Q: A phenylalanine on a loop marks this site on the target, the ribonuclease VapC from Mycobacteriaceae. A 65-residue minibinder is modelled against it.

Target: MAGVVVVDTDLVIDFLRGKGPGVPLVRELVASHRLRVTAITAFELRVGADFLARRDDILRLVRSRTFPLDARSALRAGDVAAALRRDGQDIGMADCLQAGICLNFDLPLATRNHEYFQRVDGLRLHEAG

Starting binder: SIISNIRELKKGSSDPKEKAVYAAALEKLATASPEEARRIFREVLEEVGKLEYKDDEELLRSVGQ

Backbone model:
């Protein structure tokens, strides 16, 4: 049985714009009720260029499917950041937070940045991103 | 812990069907071993992935095809 999938912000933006490589995957996940996002994506959509034009769609997308950046997720993200920094492979704070939320809630992540997220031990990457 | 994760998700949900799934899981977790707890958590996420969200139909219509 296929479960829910967290989708990285860039793919969500593709879906909202109706163009780009993320459209088929995200449309399928929406149609099957499996699309999820994190608080990091909600923040990025709120401040991004699409918010004013796509407000209703963004609010509809984030209000019922957003996994939180809670204390446990944040500490897990810190673990990711510390491990990668030790290895000289830092992927940036937003990506560490994204990974930490996915790890804390045991969620697969769909992303175009496979090179970055493959560095994160235990993170499951959803195929087709 | 897994119990804490499900409590957090239940608290943040506004969907009664979703809350019911989380509540049922919390009852199972009261006597679960750590390994069973991980299995229950994955099953919970699979169950919520089966729930219909009216927002999804609106999103597909609004973004278009």
């Amino acid at each position: 049985m296929a479960g829910v999938v967290v989708v990285d912000t860039d793919l969500v933006i593709d879906f909202l714009r109706g163009k780009g490589p993320g459209v088929p995957l995200v449309r399928e996940l929406v149609a099957s009720h499996r699309l999820r996002v994190t608080a990091i994506t909600a923040f990025e959509l709120r401040v991004g260029a699409d918010f004013l034009a796509r407000r209703d769609d963004i609010l509809r997308l984030v209000r019922s499917r957003t996994f939180p950046l809670d204390a446990r997720s944040a500490l897990r993200a810190g673990d990711v950041a510390a491990a990668l920094r030790r290895d000289g492979q830092d992927i940036g704070m937003a990506d560490c937070l994204q990974a930490g939320i996915c790890l804390n809630f045991d969620l697969p992540l769909a992303t175009r940045n496979h090179e970055y997220f493959q560095r994160v031990d235990g993170l499951r990457l959803h195929e087709a991103g | 812990s897994i119990i804490s994760n499900i409590r957090e998700l239940k608290k943040g949900s506004s969907d009664p069907k979703e809350k019911a799934v989380y509540a049922a899981a919390l009852e199972k977790l009261a006597t679960a071993s750590p390994e069973e707890a991980r299995r229950i958590f994955r099953e919970v996420l699979e169950e919520v992935g089966k729930l219909e969200y009216k927002d999804d139909e609106e999103l597909l219509r609004s973004v278009g095809q």

How should I read the answers?

A: Every structure and every change in binding is computed, not measured.

Q: With serine in place of the binder's Glu8, should we expect improvement?

A: No, expect no meaningful change. In the first helix, Glu8 rests against the target's Asp70. Serine removes that pairing of like charges but only grazes Asp70 and Pro68.

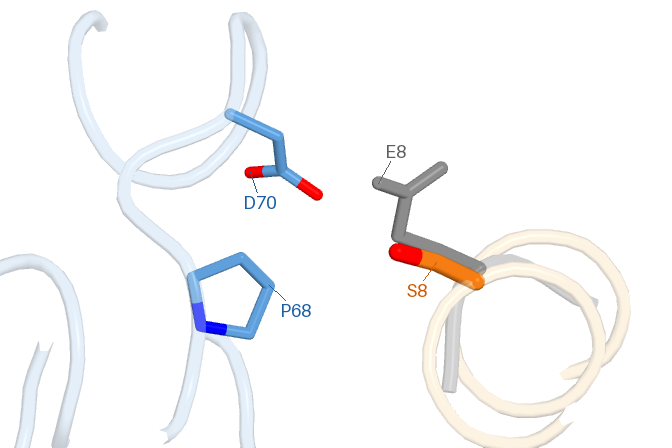
Serine (orange) in place of Glu8 (gray), with the target's Pro68 and Asp70 in blue. Throughout, dashed lines are the polar contacts of just the one model drawn; a bond that most other predictions lack is treated as absent in the text.

Q: What happens with threonine in place of the binder's Asp56?

A: Predicted binding stays put. In the third helix, threonine still meets the target's Val30 and hydrogen-bonds to His33, but loses the salt bridge to Arg65. New contacts from the binder's Tyr53 to the target's Ser64 and Arg65 may compensate.

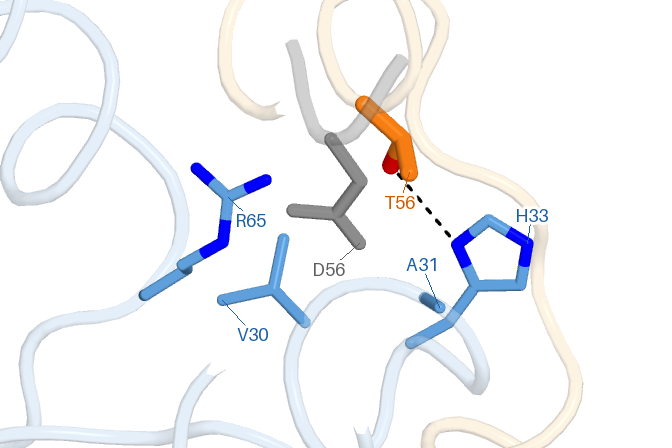
Threonine in place of Asp56, with the target's Val30, His33 and Arg65.

Q: Methionine in place of the binder's Leu9: better, worse or equivalent?

A: Worse, by prediction. Both lie against the target's Phe67 and Phe105, though leucine's shape may fit these rings better. Nearby, the binder's Asn5 loses a hydrogen bond to the target's Asn104.

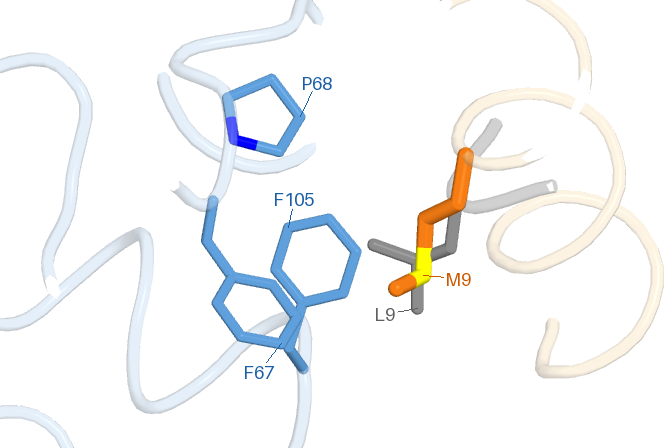
Methionine in place of Leu9, with the target's Phe67, Pro68 and Phe105.

Q: Is the variant with glutamate in place of the binder's Gly49 stronger?

A: No, it should bind about as well. Glycine only skims the target from the third helix. Glutamate reaches the target's His33 but forms no salt bridge with the nearby arginines.

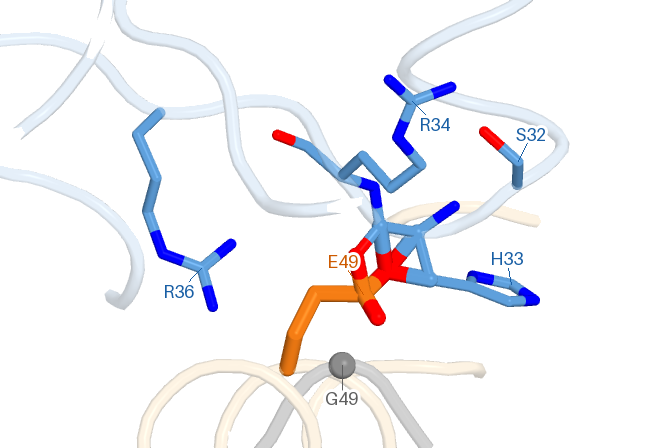
Glutamate in place of Gly49, with the target's His33, Arg34 and Arg36, the old binder overlaid on the new pose.

Q: Will leucine in place of Lys50, with tyrosine in place of Asp56, let the binder engage more strongly?

A: No, far less strongly in the prediction, which finds no reliable binding position. Lys50 has no lasting target contact, whereas Asp56 bonds to the target's His33 and Arg65. Since threonine is tolerated there, tyrosine's bulk is a suspect, but the two changes cannot be separated.

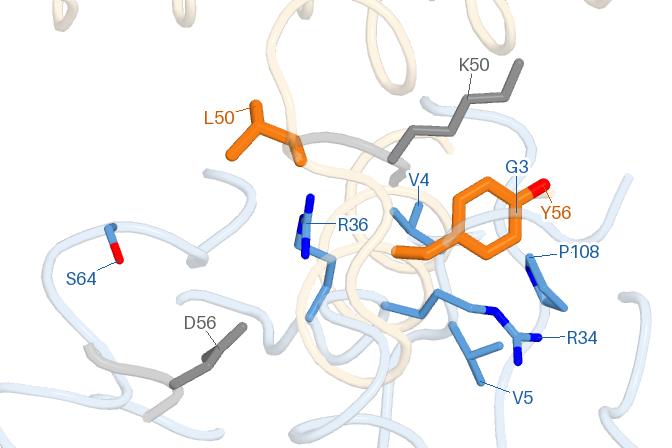
Leucine and tyrosine in place of Lys50 and Asp56, overlaid on the earlier pose, with the target's Val4, Arg34, Arg36 and Ser64.

Q: Does alanine in place of Ser4, with isoleucine in place of Leu60, improve the binder?

A: No, the prediction is roughly neutral. Either residue at position 4 just brushes the target's Arg72. Isoleucine, late in the third helix, keeps the target's Arg27 and Val30 and trades Ala31 for Phe15, one nonpolar contact for another.

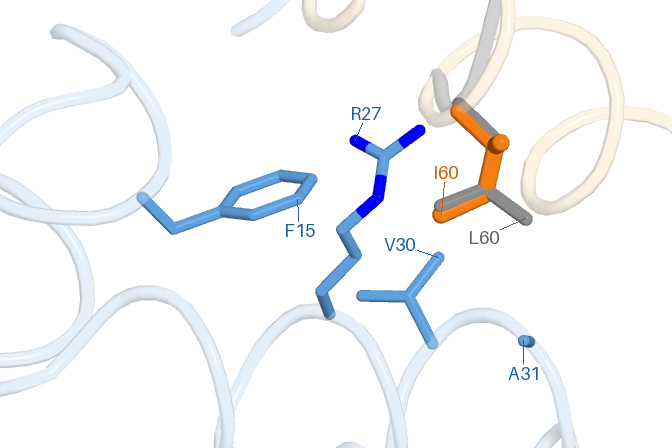
Isoleucine in place of Leu60, with the target's Phe15, Arg27, Val30 and Ala31.

Q: With alanine in place of the binder's Gly12, should we expect improvement?

A: Yes, improvement is expected. Glycine makes no lasting contact, while alanine's methyl group reaches the target's Pro68. Alanine also generally favors a helix more than glycine does. This variant becomes the parent sequence.

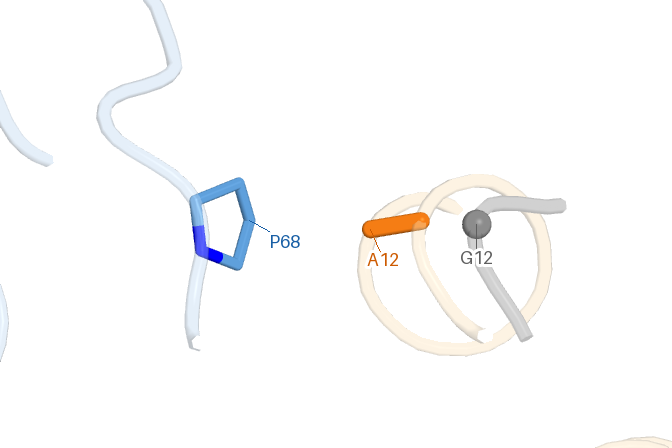
Alanine in place of Gly12, with the target's Pro68.

Q: What happens with glutamine in place of the binder's Asn5?

A: Predicted binding falls sharply. Asparagine hydrogen-bonds to the target's Arg72 and to both side chain and backbone of Asn104, while touching Phe105. Glutamine keeps all but the Arg72 bond. Its extra length may strain the fit, but the contacts hardly explain so large a drop.

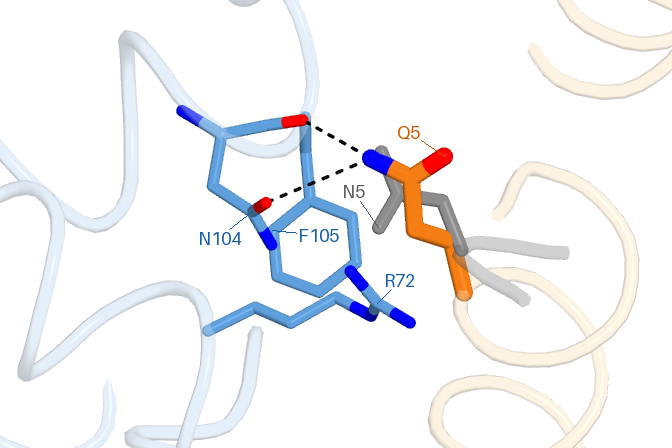
Glutamine in place of Asn5, with the target's Arg72, Asn104 and Phe105.

Q: How does methionine in place of the binder's Leu60 compare?

A: It is predicted to be equivalent. Methionine holds the target's Arg27 and Val30 and gives up Ala31, apparently at little cost.

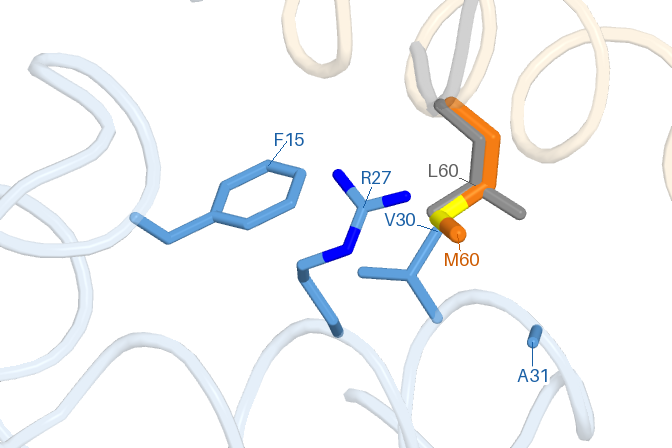
Methionine in place of Leu60, with the target's Arg27, Val30 and Ala31.

Q: Is the variant with proline in place of the binder's Glu52 stronger?

A: No, it should bind about as well. Proline often disturbs helices, but here it leans on the target's His33 just as glutamate does.

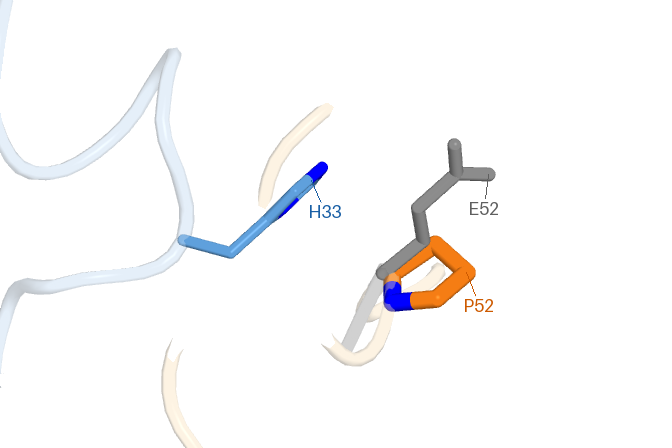
Proline in place of Glu52, with the target's His33.

Q: Will aspartate in place of Ser4 let the binder engage more strongly?

A: No, about as strongly, by prediction. Aspartate could in principle pair with the target's Arg72, but like serine it scarcely reaches it.

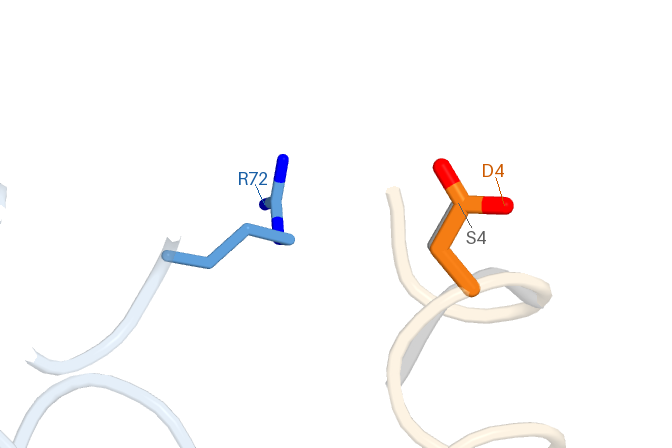
Aspartate in place of Ser4, with the target's Arg72.

Q: Does valine in place of the binder's Leu9 improve binding?

A: No, it makes predicted binding worse. Valine still touches the target's Phe67 and Phe105. With both shorter valine and longer methionine losing ground, shape seems to matter beyond being hydrophobic.

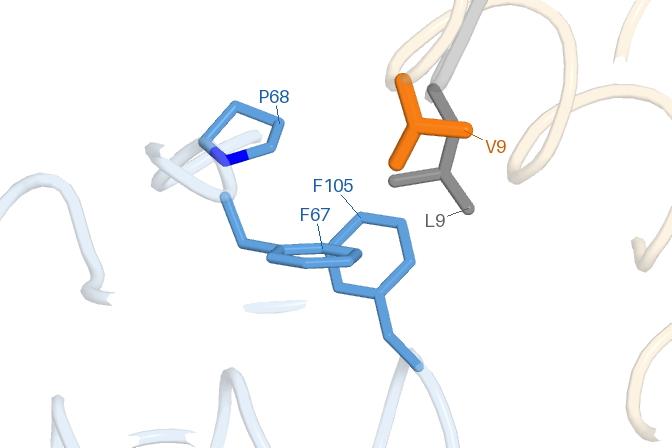
Valine in place of Leu9, with the target's Phe67, Pro68 and Phe105.

Q: With tryptophan in place of Leu9 and serine in place of Glu46, should we expect the binder to improve?

A: No, expect a steep decline, with no dependable placement on the target. Glu46 only grazes the target's Met1 and Gly3, whereas Leu9 sits against Phe67 and Phe105. Crowding by tryptophan is plausible, though neither change is tested alone.

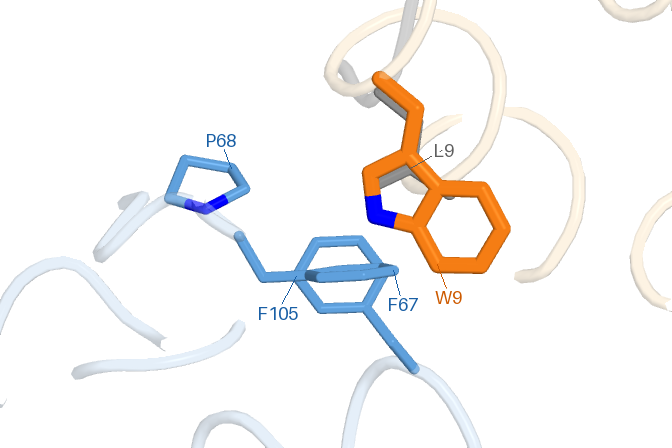
Tryptophan in place of Leu9, overlaid on the earlier pose, with the target's Phe67, Pro68 and Phe105.

Q: What happens with glutamate in place of the binder's Leu60 and threonine in place of its Val63?

A: Predicted binding decreases. Glutamate leaves the target's Arg27 and hydrogen-bonds to Ala31's backbone. In the binder's tail, threonine keeps the target's Phe15 and gains a backbone bond to Arg27, but loses Leu16 and Asp57. Charge or polarity may be costly on this partly nonpolar surface, and either change could be responsible.

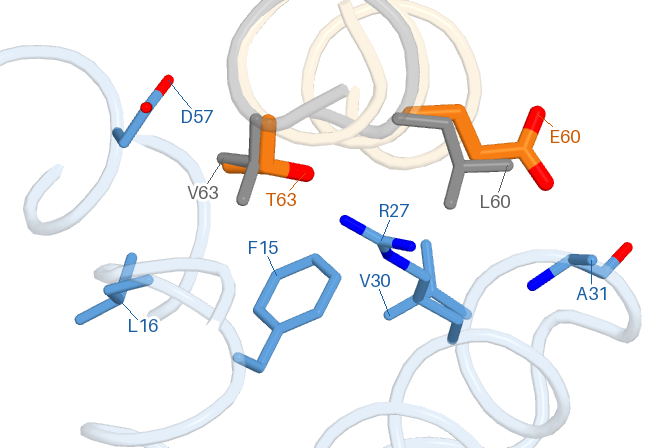
Glutamate and threonine in place of Leu60 and Val63, with the target's Phe15, Leu16, Arg27 and Ala31.

Q: How does glutamine in place of the binder's Leu60, with alanine in place of its Val63, compare?

A: It is a better binder, by prediction. Glutamine keeps the target's Val30 and Ala31 and hydrogen-bonds to Arg27's backbone, which leucine's side chain cannot do. Alanine retains only the target's Phe15, perhaps making room for the new backbone bond between the binder's Gly64 and the target's Leu16. The credit belongs to the pair, and both enter the parent sequence.

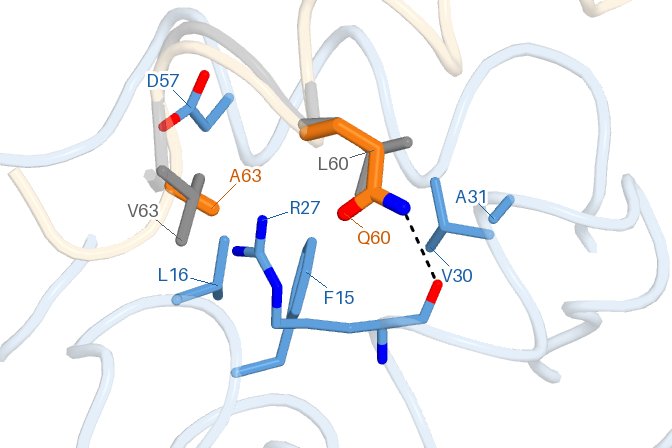
Glutamine and alanine in place of Leu60 and Val63, with the target's Phe15, Leu16, Arg27 and Val30.

Q: Is the variant with serine in place of the binder's Tyr53 stronger?

A: Yes, it is predicted to be stronger. Tyrosine lies against the target's His33, which serine hardly reaches, so the contacts do not explain the gain. Serine is carried forward.

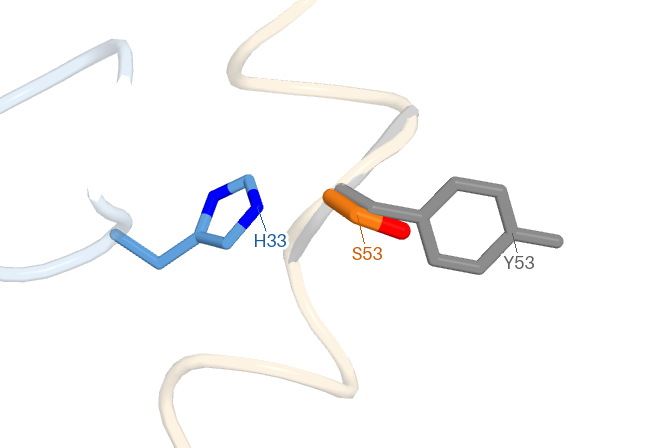
Serine in place of Tyr53, with the target's His33.

Q: In this parent sequence, will proline in place of Glu52 let the binder engage more strongly?

A: No, less strongly, by prediction. Glu52 now touches and hydrogen-bonds to the target's Ser64, while proline makes no lasting contact. The same change is neutral in the earlier parent sequence, probably because glutamate has no such bond to lose there.

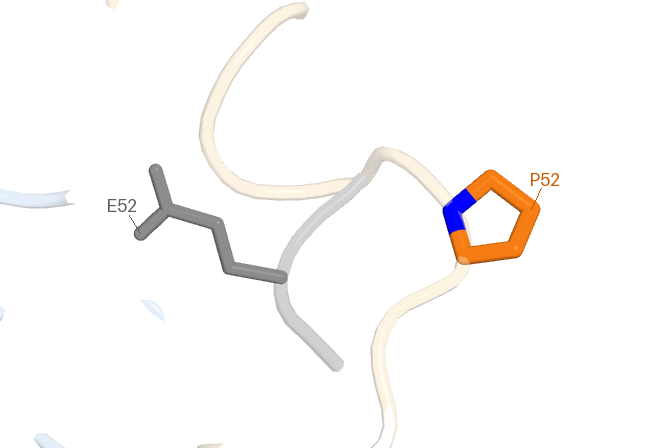
Proline in place of Glu52, the old binder overlaid on the new pose, with no target residue close enough to draw.

Q: Does glutamine in place of the binder's Glu52 improve binding?

A: Yes, in the prediction. Glutamine hydrogen-bonds to the backbone of the target's Ser64 and rests on both Ser64 and Arg65. Its amide can donate a hydrogen bond, unlike charged glutamate, which may suit that backbone. It joins the parent sequence.

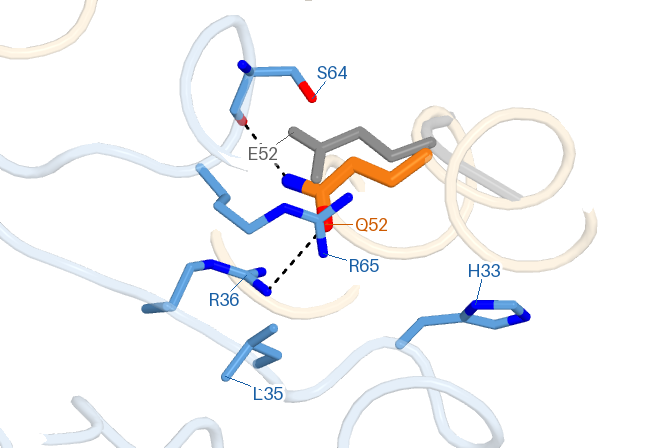
Glutamine in place of Glu52, with the target's His33, Arg36, Ser64 and Arg65.

Q: With tryptophan in place of the binder's Glu58, should we expect improvement?

A: No, expect no meaningful change. Tryptophan keeps the contact with the target's Arg60 and adds a hydrogen bond to Asp57, but the binder's Leu59 loses its own contact with that arginine, possibly cancelling the gain.

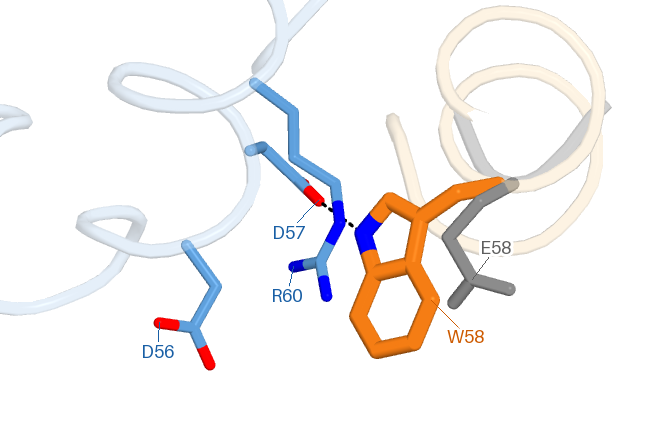
Tryptophan in place of Glu58, with the target's Asp57 and Arg60.

Q: Which design comes out best?

A: The one carrying Ala12, Gln52, Ser53, Gln60 and Ala63. It is predicted to bind far better than the start, with a confidently modelled interface.

Final binder: SIISNIRELKKASSDPKEKAVYAAALEKLATASPEEARRIFREVLEEVGKLQSKDDEELQRSAGQ

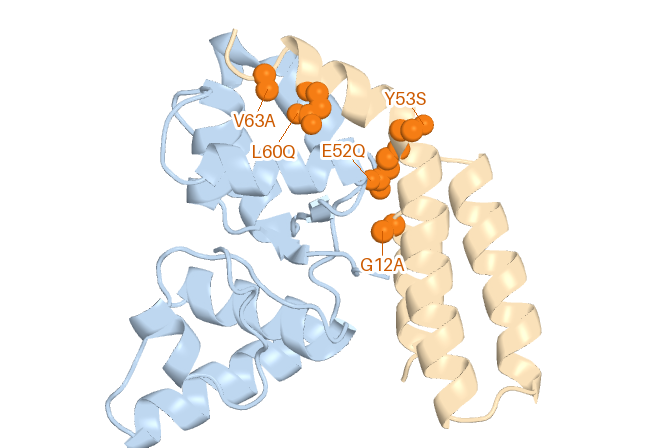
The final complex, with the target pale blue, the binder pale orange and the changed side chains as orange spheres.

Q: What does this target want from a binder?

A: On the binder's first helix, the predictions favor asparagine at 5 against the target's Asn104, leucine at 9 against Phe67 and Phe105, and alanine at 12 against Pro68.

From the third helix onward, they favor glutamine at 52 for the target's Ser64 backbone, a small serine at 53, and glutamine at 60 paired with alanine at 63, near the target's Arg27 and Phe15. The binder's Leu45 and Leu59 supply nonpolar packing and Asp55 a salt bridge, though none is varied. Position 56 takes aspartate or threonine to bond with the target's His33.

Binder positions 4, 8, 49 and 58 tolerate the changes tried. The predictions argue against lengthening Asn5, reshaping Leu9, putting proline at 52 once that position bonds to the target, and pairing glutamate at 60 with threonine at 63. Large aromatics at 9 or 56 are also suspect, although each appears only alongside another change.